Interviewer: The target is a DUF4224 domain-containing protein from Comamonas, possibly a single domain of it: MAEFLTSQERRELTGFAWRGKQADWLRSKGLPFKTDGSRLIVLRTHVHQWLAGKKFSGGGGVNLGAIK

The starting binder is an antibody Fv: VH: QVQLVQSGGEVKKPGASVKVSCKASGYTFTSYWISWVRQAPGQGLEWMGWIEPKNGLTNYEQKFQGRVTMTTDTSTGTAYMELRSLTSDDTAVYYCAREKLPGGGGPGSYDMDVWGQGTTVTVSS VL: DIQLTQSPDSLAVSLGERATINCKSSQSSSLSPLLNLRLAWYQQKPGQPPKLLIYWASKRASGVPDRFSGSGSGTDFTLTISSLQAEDVAVYYCQQDLIFPYTFGGGTKVDIK

Numbering runs sequentially along each chain, not by an antibody scheme. Where does the binder sit?

Designer: On a mostly helical surface. The light chain meets target Glu9, Glu12, Leu13, His48 and Leu51, while the heavy chain covers target Phe16, Trp25, Ser28 and Lys29. Both reach the target's loop at Gly15. All structures and binding effects here are computed, not measured in a laboratory.

Interviewer: What does light-chain I99P do?

Designer: Predicted binding is far weaker. Ile99, in CDR-L3, rests against target Glu12, and with proline there is no reliable pose. Proline may distort the loop where neighbouring light-chain Phe100 makes a backbone hydrogen bond to Glu12. The start remains the running best.

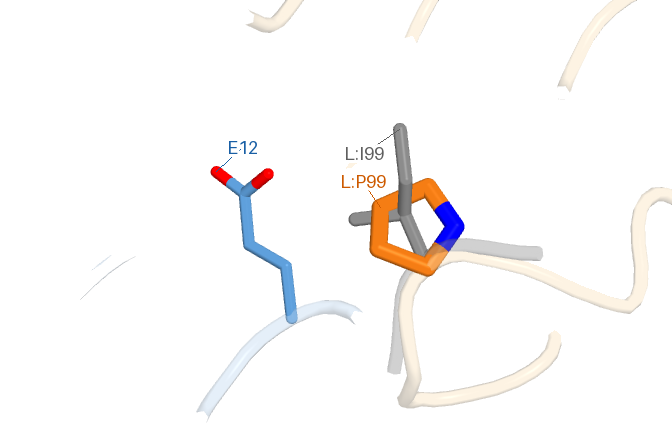
Light-chain I99P near target Glu12, with the old side chain gray, the new one orange and target residues blue. In every panel, a dashed line is a polar contact in that particular model; some don't hold up in repeat predictions, and the text doesn't count them.

Interviewer: And heavy-chain Y110H with light-chain L37F?

Designer: Predicted binding is stronger, so this candidate becomes the running best. In CDR-L1, Leu37 meets only target Leu51, whereas Phe37 also covers His48 and Ala52, although light-chain Leu34 loses His48. Neither residue at heavy-chain 110, in CDR-H3, holds a steady contact. The broader ring plausibly helps, but the replacements are not separated.

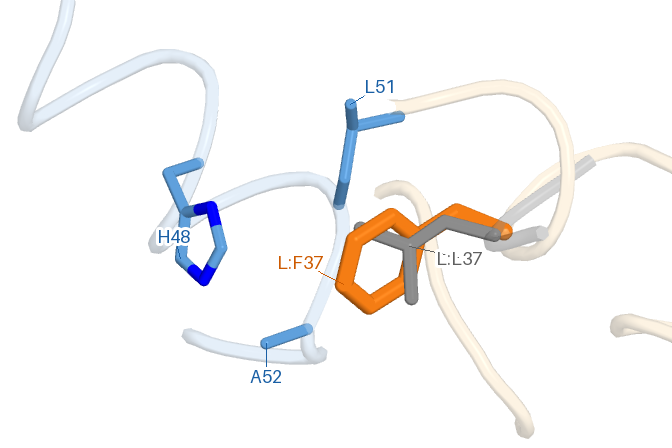
Light-chain L37F with target His48, Leu51 and Ala52.

Interviewer: What about heavy-chain N59Y with light-chain L34S?

Designer: Predicted binding is much weaker, and the pair is dropped. Asn59, in CDR-H2, hydrogen-bonds to the target's Gly15 backbone and lies against Phe16, while Leu34, in CDR-L1, touches target Leu51. The candidate has no dependable pose. Tyrosine could crowd the target's loop, or serine could give up needed hydrophobic surface.

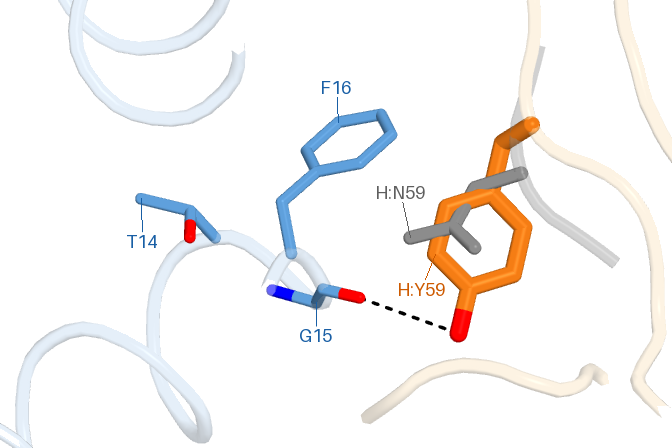
Heavy-chain N59Y with target Thr14, Gly15 and Phe16.

Interviewer: How does light-chain L34W fare?

Designer: It gives stronger predicted binding and is the new running best. Where leucine reaches only target Leu51, tryptophan spreads over Leu5, Arg44, Val47, His48 and Leu51 and hydrogen-bonds to His48. This largely nonpolar patch appears to suit a big ring. Heavy-chain His110 also gains packing and a hydrogen bond with target Lys29.

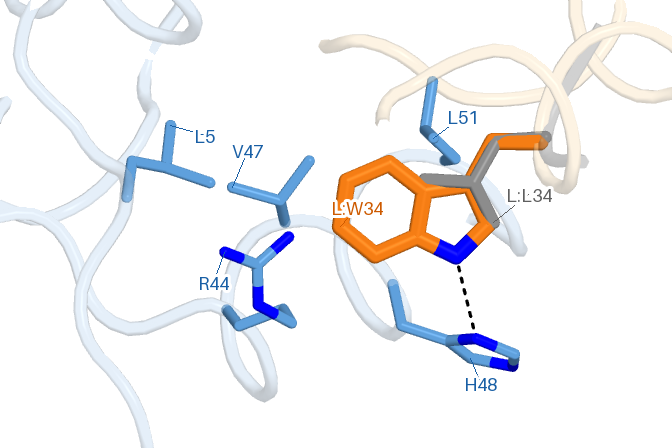
Light-chain L34W with target Leu5, Arg44, Val47, His48 and Leu51.

Interviewer: And heavy-chain W33Y together with E52Y?

Designer: Predicted binding is about the same, so neither is kept. In CDR-H1, Tyr33 retains target Lys29 but loses Trp25. In CDR-H2, Tyr52 leans on target Ser28 in place of glutamate's hydrogen bond. Heavy-chain His110 also leaves Lys29. The contacts don't explain why these losses cost so little.

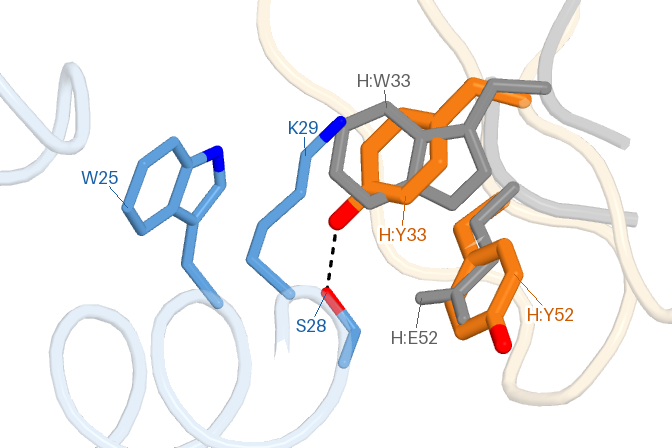
Heavy-chain W33Y and E52Y with target Trp25, Ser28 and Lys29.

Interviewer: What comes of heavy-chain G106P with light-chain L31F?

Designer: Far weaker predicted binding, so both are discarded. In the running best, Gly106 of CDR-H3 makes a backbone hydrogen bond with target Trp50, which proline loses. In CDR-L1, Phe31 keeps leucine's contacts with target Glu9 and Leu13 and adds Leu5 and Val47. Light-chain Trp34 already covers those and now loses target Arg44, so the rings may compete for room.

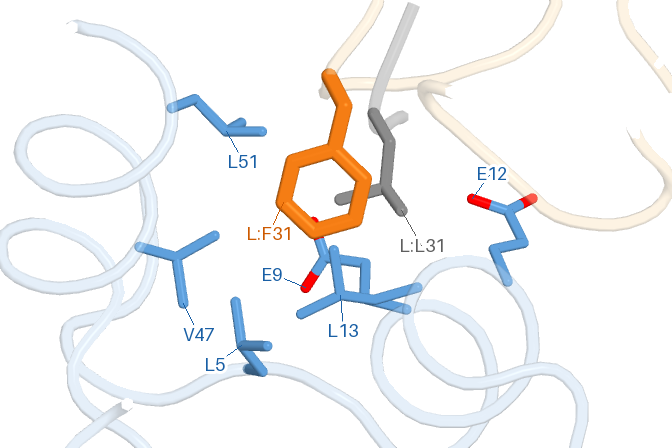
Light-chain L31F with target Leu5, Glu9, Leu13 and Val47.

Interviewer: What about light-chain W34F?

Designer: Predicted binding weakens, and tryptophan stays. Phenylalanine keeps target Arg44, Val47, His48 and Leu51, but misses Leu5 and has no ring NH to bond with His48. Heavy-chain His110 loses target Lys29 too. Since tryptophan also beats leucine, its reach and polar nitrogen probably matter.

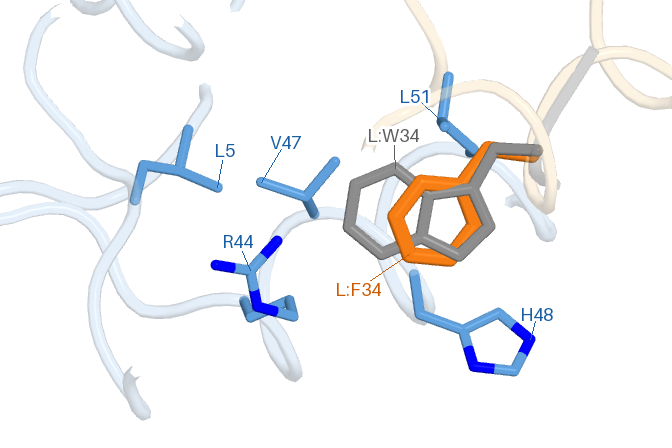
Light-chain W34F with target Leu5, Arg44, Val47, His48 and Leu51.

Interviewer: And light-chain S29A with R38S?

Designer: This candidate is far weaker in predicted binding and is set aside. Both positions lie in CDR-L1, where Ser29 hydrogen-bonds to target Glu12 and Arg38 lies against target Leu51. Alanine lacks the hydroxyl, serine lacks arginine's long stem, and no credible pose emerges. Either loss could be responsible.

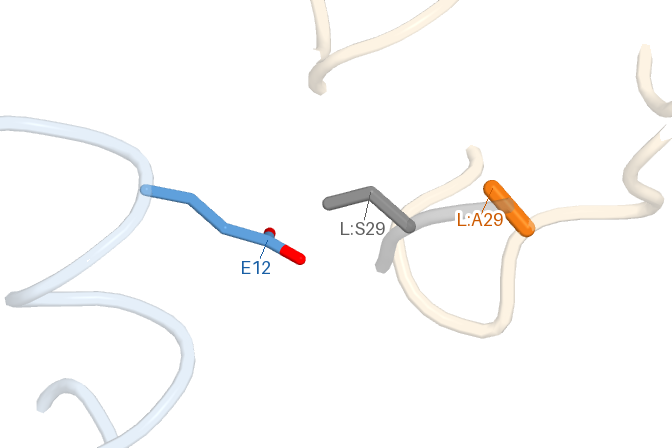
Light-chain S29A near target Glu12.

Interviewer: How do heavy-chain G104L and light-chain F37W compare?

Designer: Predicted binding is weaker than for the running best, which stands. Trp37 covers the same target His48, Leu51 and Ala52 as phenylalanine. In CDR-H3, Gly104 grazes target Lys29 and Trp50, while leucine makes no lasting contact, and heavy-chain Gly106 and His110 lose their hydrogen bonds. The loop may need glycine's flexibility, though Trp37 could share the blame.

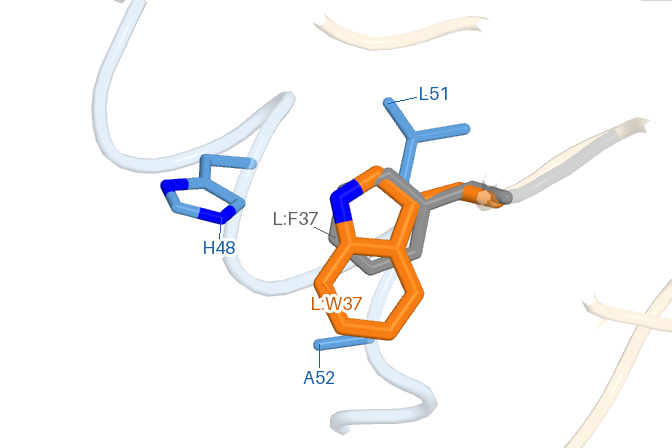
Light-chain F37W with target His48, Leu51 and Ala52.

Interviewer: What happens with heavy-chain G106H and light-chain S30N?

Designer: Predicted binding is weaker here, so neither carries forward. Asn30, in CDR-L1, preserves serine's hydrogen bond to target Glu9 and adds contact with Met1. His106 loses the backbone bond to target Trp50. The pose shifts, and light-chain Trp34 no longer bonds to target His48, which may outweigh the added contact.

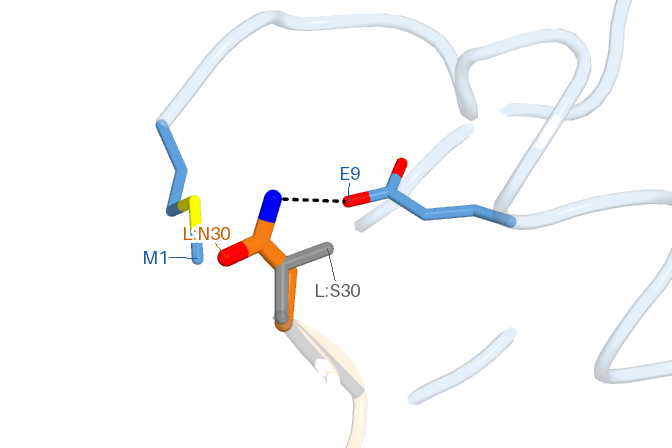
Light-chain S30N with target Met1 and Glu9.

Interviewer: And heavy-chain G106P with light-chain W56V?

Designer: Predicted binding is essentially unchanged, and the running best stays. Pro106 again loses target Trp50, although heavy-chain Pro102 now meets it. Trp56, in CDR-L2, only brushes target Leu51 and Ala52, and valine has no steady contact. Proline being tolerated here points toward light-chain L31F as the earlier liability, without isolating it.

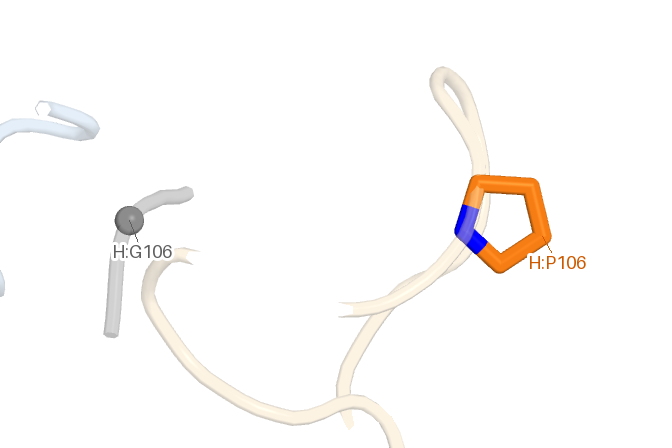
Heavy-chain G106P, with the old binder laid onto the new pose and no target residue close enough to draw.

Interviewer: What does light-chain R38V do alone?

Designer: It makes predicted binding weaker, so arginine is retained. Valine hardly reaches target Leu51, which arginine packs against. The hydrogen bonds from light-chain Trp34 to target His48 and from heavy-chain His110 to target Lys29 also disappear. Length seems to count for more here than simply being hydrophobic.

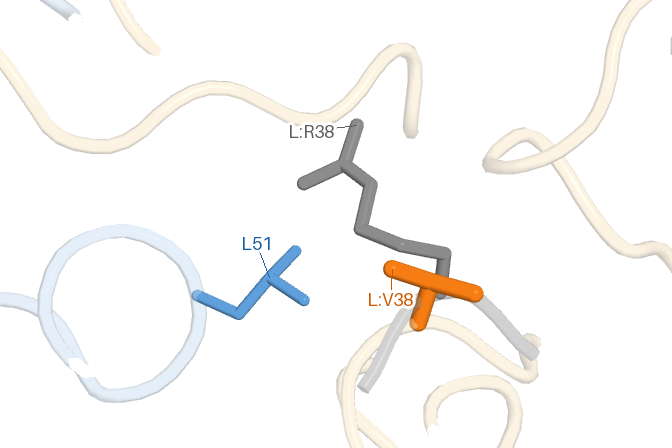
Light-chain R38V near target Leu51.

Interviewer: What about heavy-chain E52N with light-chain F100H?

Designer: Predicted binding is stronger, making this the running best. Asn52 keeps the hydrogen bond to target Ser28 without glutamate's charge. In CDR-L3, His100 keeps phenylalanine's backbone bond to target Glu12, adds hydrogen bonds to the backbone of Glu12, Leu13 and Gly15, and touches Thr14 as well as Gly15. A polar ring plausibly suits this exposed backbone, though either replacement may contribute. Heavy-chain Gly106 and His110 lose their contacts, while heavy-chain Leu101 picks up target Lys29.

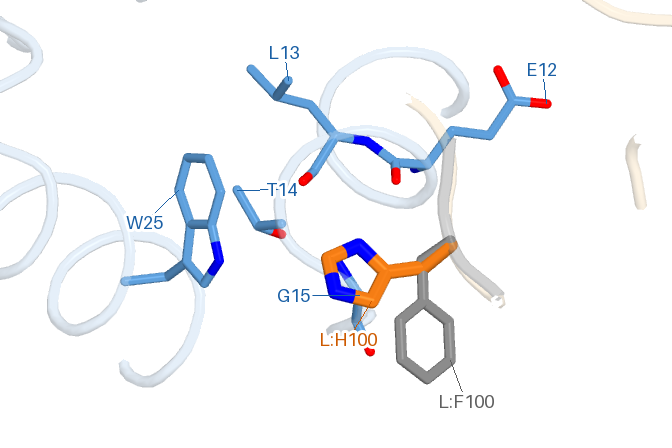
Light-chain F100H with target Glu12, Leu13, Thr14 and Gly15.

Interviewer: And heavy-chain G103Y with light-chain L98M?

Designer: Much weaker predicted binding rules this pair out. Position 103, in CDR-H3, merely skims the target, at Trp50 before and Lys29 after. Met98, in CDR-L3, contacts target Leu51 as leucine does. Elsewhere, light-chain Trp34 loses target Leu5, light-chain Phe37 loses target His48, and heavy-chain Leu101 loses target Lys29. That suggests a disturbed fit, but hardly explains so large a drop.

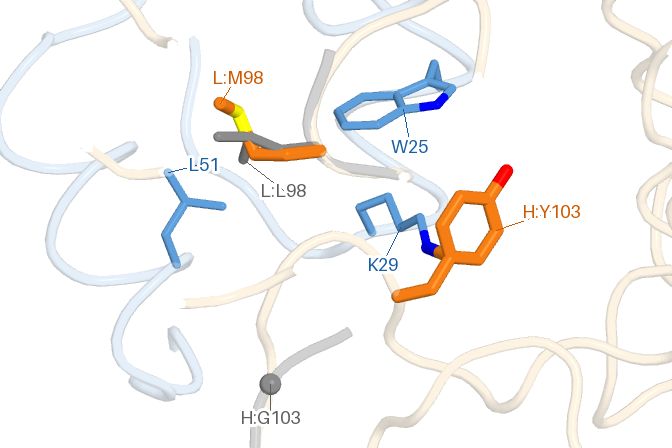
Heavy-chain G103Y and light-chain L98M with target Trp25, Lys29 and Leu51, the old binder laid onto the new pose.

Interviewer: How about heavy-chain L57T with G103L?

Designer: Predicted binding stays about level, and neither is adopted. Leu57, in CDR-H2, spans target Phe16, Lys21, Asp24 and Trp25, while the shorter threonine keeps only Phe16. Leu103 just grazes target Ser28 and Lys29, and heavy-chain Asn52 loses its bond to Ser28. These edge contacts may be dispensable.

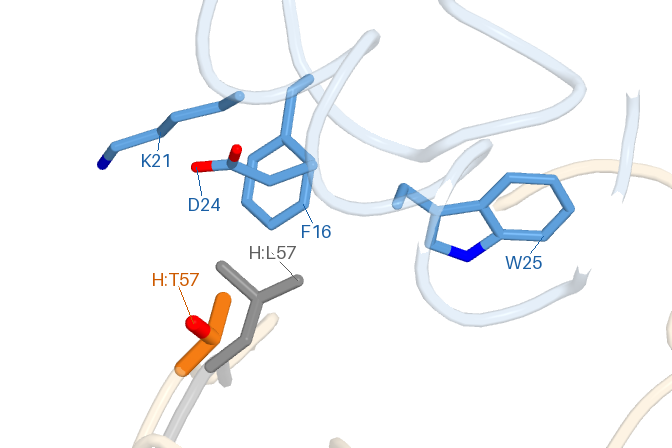
Heavy-chain L57T with target Phe16, Lys21, Asp24 and Trp25.

Interviewer: And heavy-chain N59D with K100D?

Designer: The candidate has weaker predicted binding and is not kept. Asp59 loses the bond to the target's Gly15 backbone and only brushes Thr14 and Phe16, while heavy-chain Trp50 also loses Phe16. Aspartate cannot donate a hydrogen bond as asparagine does, which may be the cause. Heavy-chain position 100, in CDR-H3, has no steady contact either way, but its charge reversal could matter.

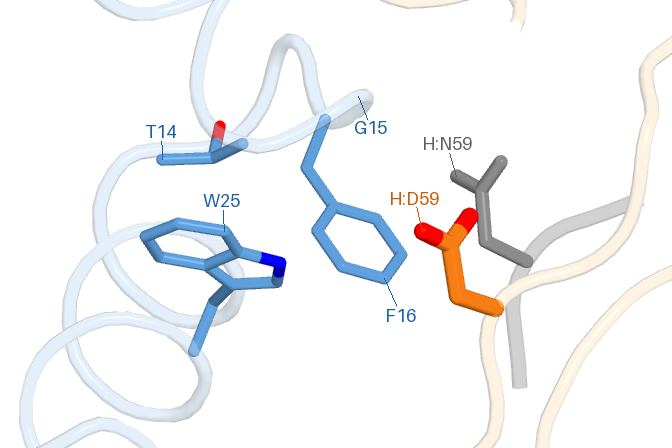
Heavy-chain N59D with target Thr14, Gly15, Phe16 and Trp25.

Interviewer: What follows from heavy-chain T58K with L101N?

Designer: There is no real change in predicted binding, so the running best holds. Position 58, in CDR-H2, only skims target Phe16 with either residue. In CDR-H3, Asn101 gives up leucine's packing on target Lys29 and just grazes Ser28, and heavy-chain Glu99 loses its salt bridge to Lys29. Those contacts apparently carry little weight.

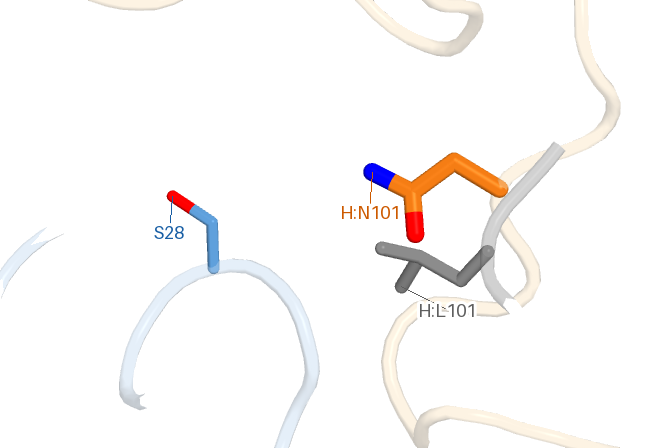
Heavy-chain L101N near target Ser28, with the old binder laid onto the new pose.

Interviewer: And light-chain H100Y?

Designer: Predicted binding comes out weaker, so histidine stays. Tyrosine keeps the backbone-to-backbone bond with target Glu12 and gains packing on Leu13 and Trp25, plus a hydrogen bond to Trp25. However, it loses histidine's additional bonds to the target's Glu12, Leu13 and Gly15 backbone, and light-chain Trp34 leaves target Leu5. Matching those backbone groups seems more valuable than extra bulk.

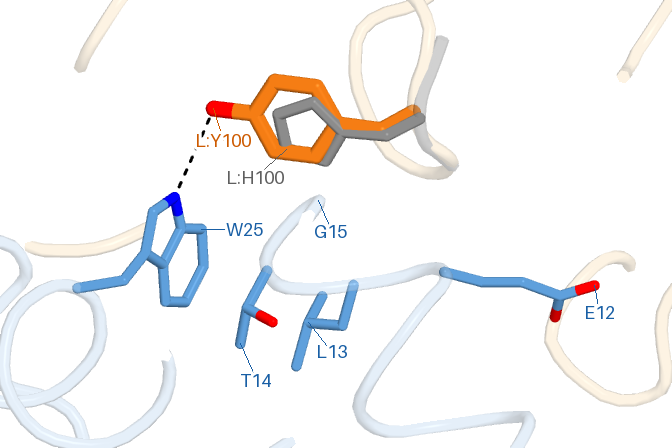
Light-chain H100Y with target Glu12, Leu13, Thr14, Gly15 and Trp25.

Interviewer: Which design is best overall?

Designer: The one carrying heavy-chain E52N and Y110H with light-chain L34W, L37F and F100H. Its predicted binding is far stronger than the start's, and its modelled interface is confident: VH: QVQLVQSGGEVKKPGASVKVSCKASGYTFTSYWISWVRQAPGQGLEWMGWINPKNGLTNYEQKFQGRVTMTTDTSTGTAYMELRSLTSDDTAVYYCAREKLPGGGGPGSHDMDVWGQGTTVTVSS VL: DIQLTQSPDSLAVSLGERATINCKSSQSSSLSPWLNFRLAWYQQKPGQPPKLLIYWASKRASGVPDRFSGSGSGTDFTLTISSLQAEDVAVYYCQQDLIHPYTFGGGTKVDIK

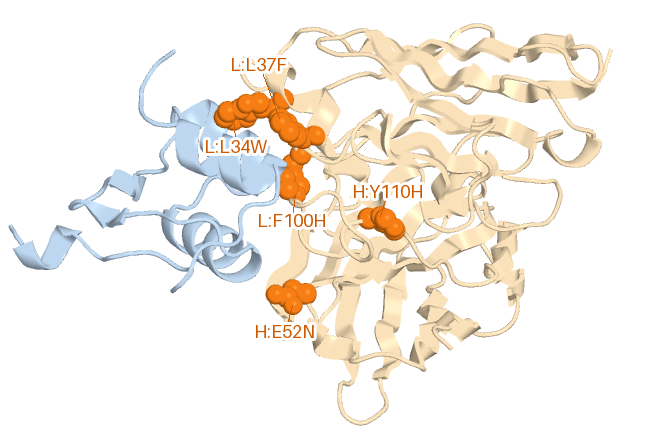
The whole final complex, with the target pale blue, the binder pale orange and side chains that differ from the start as orange spheres.

Interviewer: So what does this target want from a binder?

Designer: The predictions favor broad packing around target Leu5, Val47, His48 and Leu51, supplied by light-chain Trp34, Phe37 and the long Arg38. They also favor hydrogen-bond donors facing the target's backbone from Glu12 to Gly15, namely light-chain His100 and probably heavy-chain Asn59. Light-chain Ser29 and Ser30 offer small polar partners for target Glu12 and Glu9. The heavy chain's contacts around target Ser28 and Lys29 appear more forgiving.

In the light chain, the predictions argue against proline at 99, smaller residues at 34 or 38, and tyrosine at 100. With less certainty, because the replacements come in pairs, they discourage a ring at light-chain 31, tyrosine or aspartate at heavy-chain 59, and tyrosine at heavy-chain 103 or leucine at 104. Extra contacts alone do not ensure stronger predicted binding, especially when they unsettle existing ones.